Mutational analysis of a minibinder against UPF0234 protein CBC42_07230

The binder covered a surface formed by two helical segments and their adjoining loops on UPF0234 protein CBC42_07230, from Pseudomonadota. Each segment presented a phenylalanine among polar and charged residues. All structures and binding outcomes described here were computed, and none was measured experimentally.

Target sequence: MPSFDISIKFDKTEIKNAVQQIEKEISNRFDFKNTAANVSFEDSKIVCVGENDFQIEQIKEIVYQKFGKRKVDVRLLRINEKEHIGGNKIKQVFTLLEGVDPENSKKIVKFIKEQKIKVQASIQGVSIKVSGNKKDMLQSLITILRKNFEQLPLSFDNFRD

Starting 63-residue minibinder: DEEIVEKYGKFYIRYAKFLKKEGYNEEEILEKLIAHLSKATGKKFTEEEVEELKEFFKKLLSQ

Modelled complex:
Amino acid sequence: MPSFDISIKFDKTEIKNAVQQIEKEISNRFDFKNTAANVSFEDSKIVCVGENDFQIEQIKEIVYQKFGKRKVDVRLLRINEKEHIGGNKIKQVFTLLEGVDPENSKKIVKFIKEQKIKVQASIQGVSIKVSGNKKDMLQSLITILRKNFEQLPLSFDNFRD
Amino acid sequence: DEEIVEKYGKFYIRYAKFLKKEGYNEEEILEKLIAHLSKATGKKFTEEEVEELKEFFKKLLSQ
């Protein structure tokens, strides 16, 4: 029976490559010269460090620019509150979304049911499995889902026949 | 020093606008711009040099 999964995920290699480009730009810009300004990627988090609010704002701009150039979906980013840390530094973490949270999973399943098409949708942990008899119906549903959940970086994968 | 400020004038204008939006007054803004210049160049400015830089930054920001 044809099926696919709805998920939220990212390519860790592309994120690492984007972060390397951000690190390089910070190291070369006059804005950050002789400062502790830095960016790193660990545990699905982009950790930004600056010496003042302006540096943090500039780093954020660079993050969006480099993500845009690499076509990394910026809807993956959740920006945490700034944290003052030792040495007169400010830290701000950008958490990358992984998986569909329970509230959004319920909304997506409800939306699929409301389309009144011959498909089955079930919540599978942090993803949603959708199955049906006809591939063209599943493709049409994907198009509708992209339009109606634009605020979420939904991925459609694990296509099975 | 003034040559560097002219070269990176767009950065200093953007920084000053940010600081003004954050509620800093002109004197506070000028001090922060000079502090950045000192750190970025590795130079410690004399009191006379600081006053000259303040006038140069005022001219830059008035455009």

In the starting design, binder residues Ile4, Tyr8 and Tyr12 of helix 1 and His36 and Ala40 of helix 2 surrounded target Phe30. Binder Phe11, Tyr15 and Phe18 lay against target Phe54, while binder Lys39 reached the neighboring loops. Each variant was made from, and compared with, the current lead, the best design up to that point.

1. Introducing Y8H into the binder greatly increased its predicted affinity. Histidine rested against target Phe30 from helix 1, as tyrosine had. The smaller ring may have fitted better, but the contacts did not explain the gain. This variant became the current lead, and Y8H was carried forward.

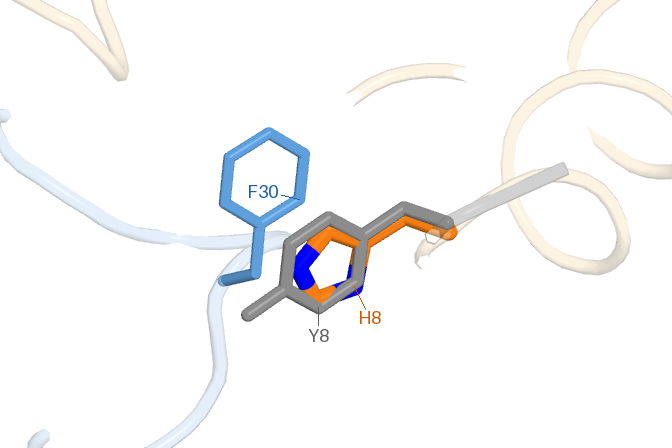
Y8H beside target Phe30, with the old side chain in gray, the new one in orange and the target in blue. Each close-up shows one of several predicted models, with close polar atoms joined by dashes; some don't hold up in repeat predictions, and the text doesn't count them.

2. Introduced into the binder, Y12N gave a predicted affinity that was severely compromised. Binder Tyr12 had leaned on target Phe30, and with asparagine the binder could not be placed reliably. A short amide probably could not replace the ring's broad packing surface.

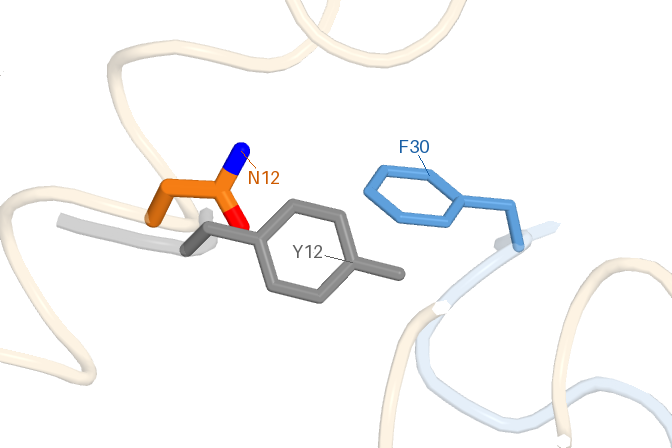
Y12N next to target Phe30.

3. The model indicated that Y15L greatly weakened the interface. Leucine still touched target Phe54 from helix 1, as tyrosine had, so no lost contact accounted for the result. Hydrophobic contact alone appeared insufficient here.

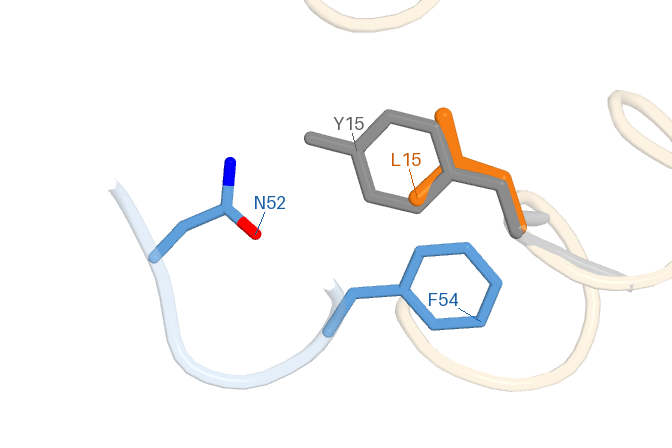
Y15L with target Asn52 and Phe54.

4. Introducing K39W sharply decreased the computed affinity. On helix 2, binder Lys39 had lain against target Asn34 and Thr35, formed a salt bridge with Glu51 and hydrogen-bonded to Asn34 through its own backbone. The variant had no dependable binding pose, perhaps because the rigid, bulky indole suited this polar site poorly.

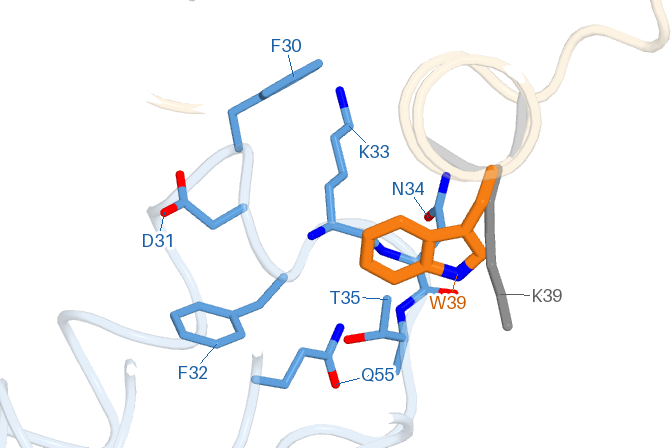
K39W laid onto the earlier design's pose, near target Lys33, Asn34 and Thr35.

5. With F11N, the predicted affinity was much reduced. Binder Phe11, on helix 1, had spanned target Asp31 and Phe54, whereas the variant's placement was uncertain. This position between the two target segments probably needed a nonpolar side chain.

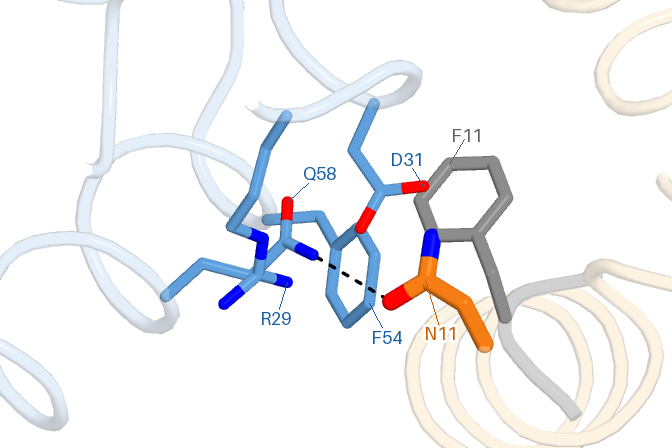
F11N among target Arg29, Asp31, Phe54 and Gln58.

6. In the model, Y15I weakened the interface severely. Binder Tyr15 had covered target Phe54, but no reliable complex emerged with isoleucine. Its shorter reach, a feature shared with leucine, may have been the problem.

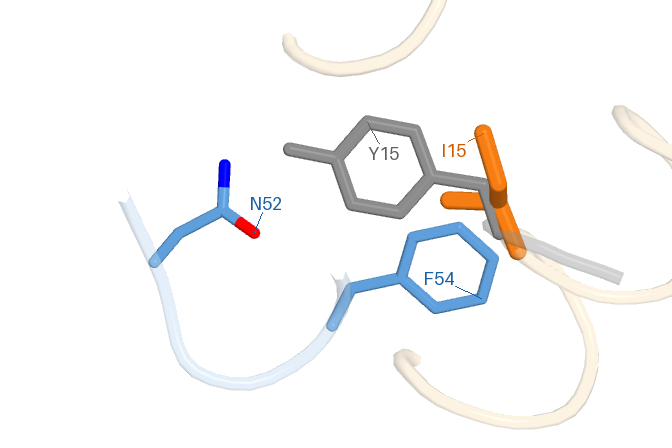
Y15I beside target Asn52 and Phe54.

7. Introducing H36R greatly lowered the expected affinity. Binder His36, on helix 2, had touched target Phe30 and hydrogen-bonded to the Asp31 backbone. Arginine bonded to the backbones of target Phe30, Asp31 and Lys33 but gave up the packing against Phe30, which binder Phe11 now contacted. The added hydrogen bonds apparently did not compensate for losing the ring.

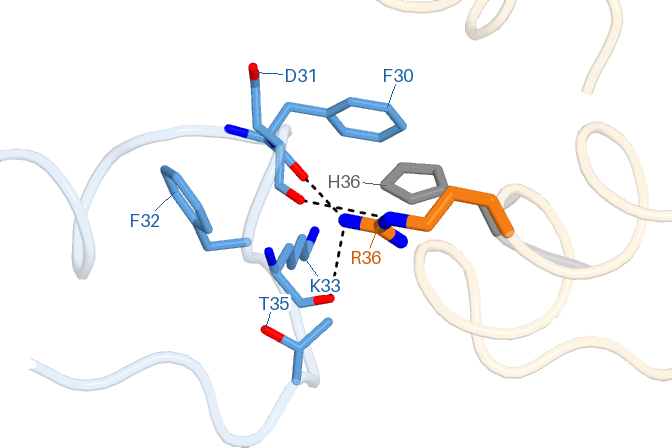
H36R with target Phe30, Asp31 and Lys33.

8. Placed in the binder, A40Q gave a far poorer predicted affinity. Glutamine kept the helix 2 alanine's contact with target Phe30 and its backbone hydrogen bond to Asn34, and it added packing against target Lys33 and a bond to that residue's backbone. Binder Phe11 also reached Phe30, but binder Lys39 lost its packing against target Asn34 and Thr35. The larger side chain may have disturbed the seating of the helix on this loop.

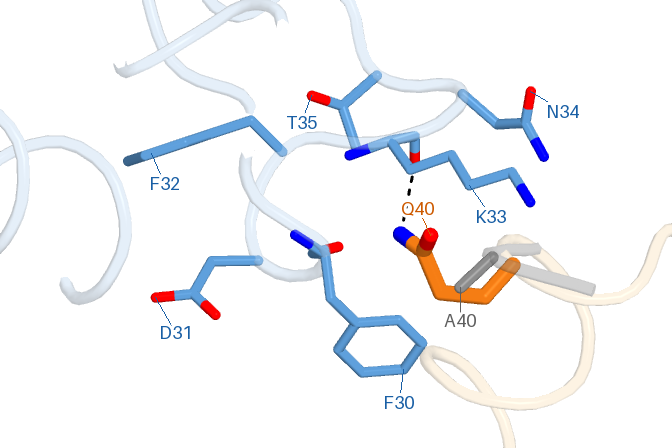
A40Q near target Phe30, Lys33, Asn34 and Thr35.

9. Modelling indicated that F18L left the interface far weaker. Binder Phe18, on helix 1, had rested on target Asp53 and Phe54, and the variant lacked a trustworthy pose. Because leucine is also hydrophobic, the ring's size or flat shape probably mattered.

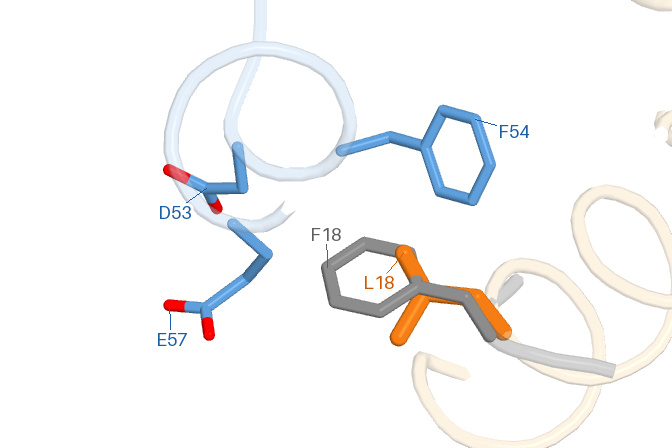
F18L with target Asp53, Phe54 and Glu57.

10. Introducing K39A decreased the predicted affinity. The binder's backbone hydrogen bond to target Asn34 survived, but the salt bridge to Glu51 and the packing against Asn34 and Thr35 disappeared. Alanine was presumably too short to engage these loops, and a new contact between binder Phe11 and target Phe30 did not make up the difference.

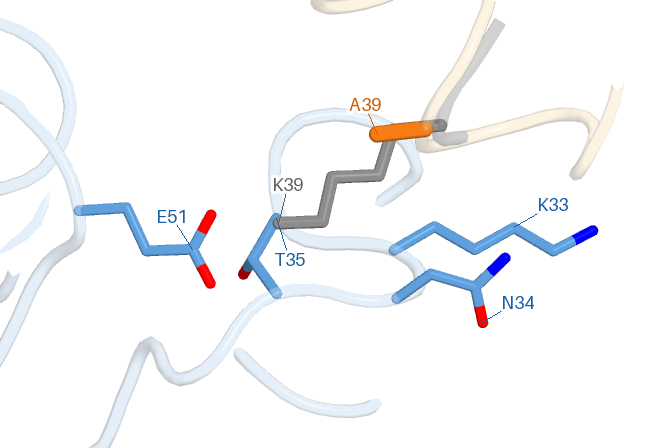
K39A near target Asn34, Thr35 and Glu51.

11. Introduced into the binder, Y15K gave a predicted affinity that was roughly conserved. Lysine lay against target Phe54, as tyrosine had, and binder Phe18 gained contact with target Glu57. Unlike leucine and isoleucine, both lysine and tyrosine have a long nonpolar body with a polar tip, which may explain the tolerance. The mutation was not carried forward.

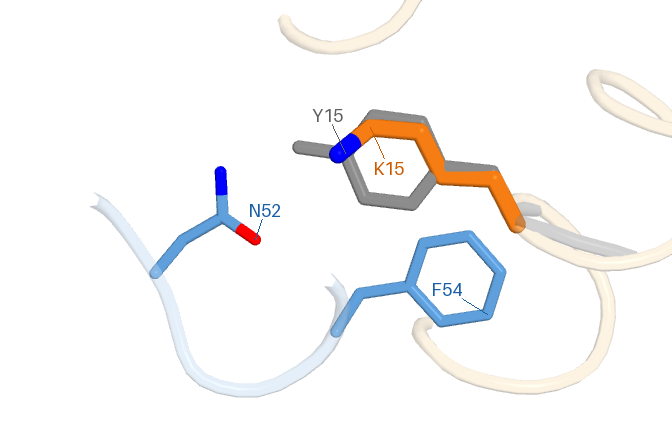
Y15K alongside target Asn52 and Phe54.

12. According to the model, Y15N greatly weakened the interface. The complex, in which binder Tyr15 had met target Phe54, became poorly defined. Polarity without length seemed not to be enough.

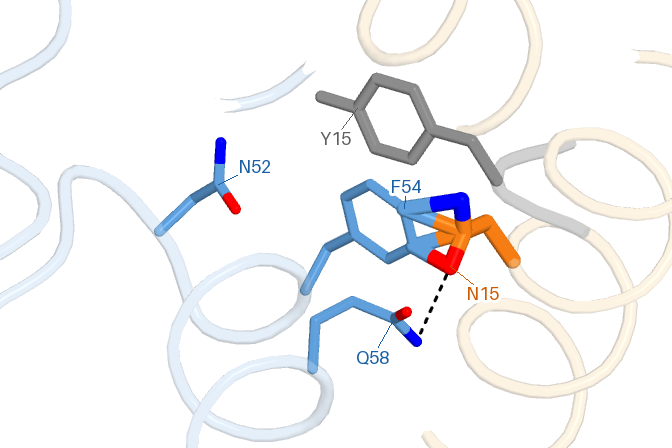
Y15N with target Asn52, Phe54 and Gln58.

13. Introducing K39Q left the computed affinity essentially unchanged. Glutamine kept lysine's contacts with target Asn34, added a hydrogen bond to that residue's backbone and replaced the Glu51 salt bridge with a hydrogen bond, although it no longer touched Thr35. Elsewhere, binder Phe11 reached target Phe30, and binder Arg14 switched its salt bridge from target Glu61 to Asp31. A long polar side chain thus appeared adequate without a charge. The current lead retained lysine.

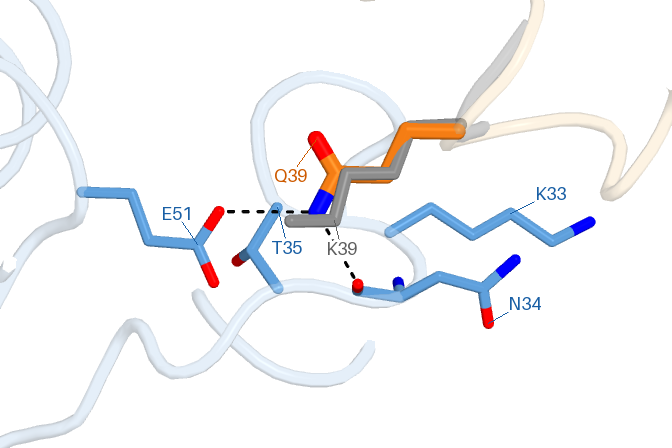
K39Q beside target Asn34, Thr35 and Glu51.

14. With F11L, the predicted affinity was improved. Leucine preserved phenylalanine's contacts with target Asp31 and Phe54 and added one with Phe30. Unlike asparagine, it kept the position nonpolar, and it may have fitted between the target's rings better than phenylalanine. This variant, carrying Y8H/F11L, became the current lead.

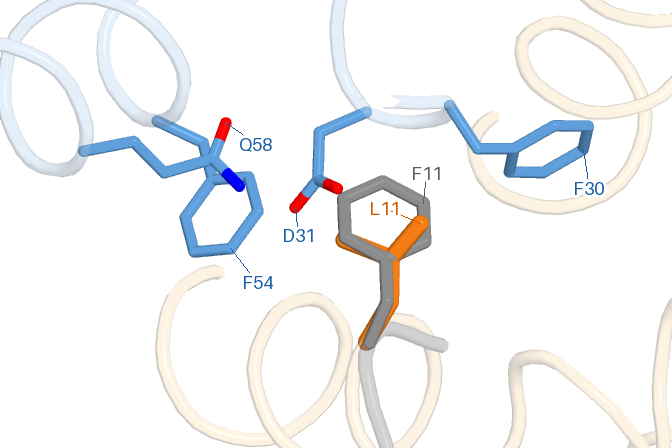
F11L among target Phe30, Asp31, Phe54 and Gln58.

15. The model indicated that Y12R severely weakened the interface. With arginine replacing the tyrosine that had contacted target Phe30, the binding arrangement was uncertain. Together with Y12N, this suggested that polar side chains, short or long, were poor substitutes for the ring.

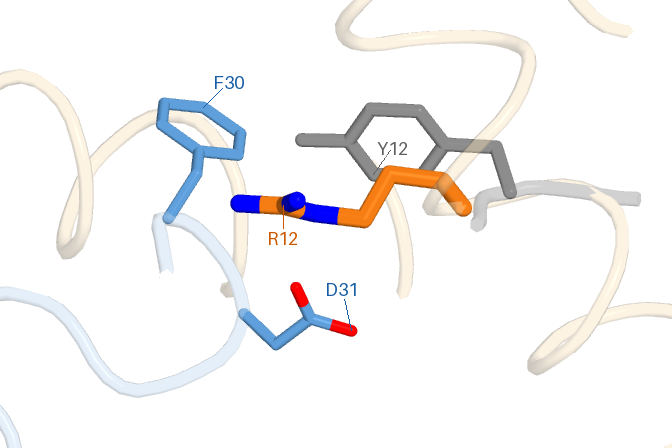
Y12R laid onto the earlier design's pose, beside target Phe30 and Asp31.

16. Introducing Y15N, this time alongside binder Leu11, greatly decreased the predicted affinity. Removing the tyrosine that met target Phe54 again left no reliable pose, so F11L had not made the short amide tolerable.

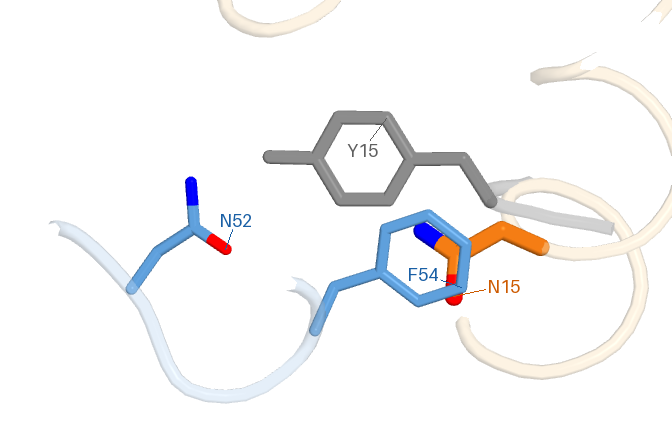
Y15N laid onto the earlier design's pose, near target Asn52 and Phe54.

17. Placed in the binder, A40H gave a much lower computed affinity. Histidine retained alanine's contacts with target Phe30 and Asn34, and it also touched Asp31 and bonded to its backbone. However, binder His36 lost its own bond to that backbone, and binder Lys39 lost its packing against target Asn34. As with glutamine, the larger residue seemed to gain contacts at its neighbors' expense.

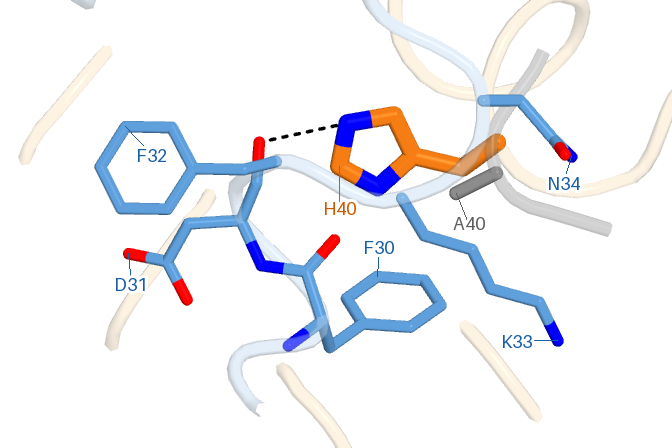
A40H with target Phe30, Asp31 and Asn34.

The best design overall was Y8H/F11L, which had a confidently modelled interface and was predicted to bind far better than the starting design.

Final sequence: DEEIVEKHGKLYIRYAKFLKKEGYNEEEILEKLIAHLSKATGKKFTEEEVEELKEFFKKLLSQ

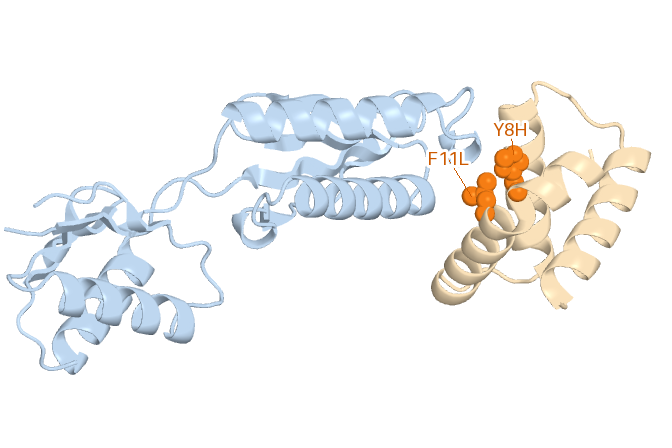
The final complex, with the target in pale blue, the binder in pale orange and the Y8H/F11L side chains as orange spheres.

The predictions favored close packing around target Phe30 and Phe54. Around Phe30, they preferred histidine at binder positions 8 and 36, tyrosine at 12 and a small alanine at 40. Leucine at binder position 11 linked both target rings. Against Phe54, they favored phenylalanine at binder position 18 and a long, polar-tipped tyrosine or lysine at 15. Binder position 39 called for a flexible polar side chain, lysine or glutamine, able to reach target Asn34 and Glu51. Binder Ile4 and Arg14 also contacted the target but were not varied.

The predictions disfavored replacing the rings at binder positions 12, 18 and 36 with the nonaromatic residues tried, placing asparagine at 11, shortening 15, enlarging 40, and using alanine or tryptophan at 39. Extra hydrogen bonds at 36 and 40 brought no predicted benefit when they came at the cost of existing packing.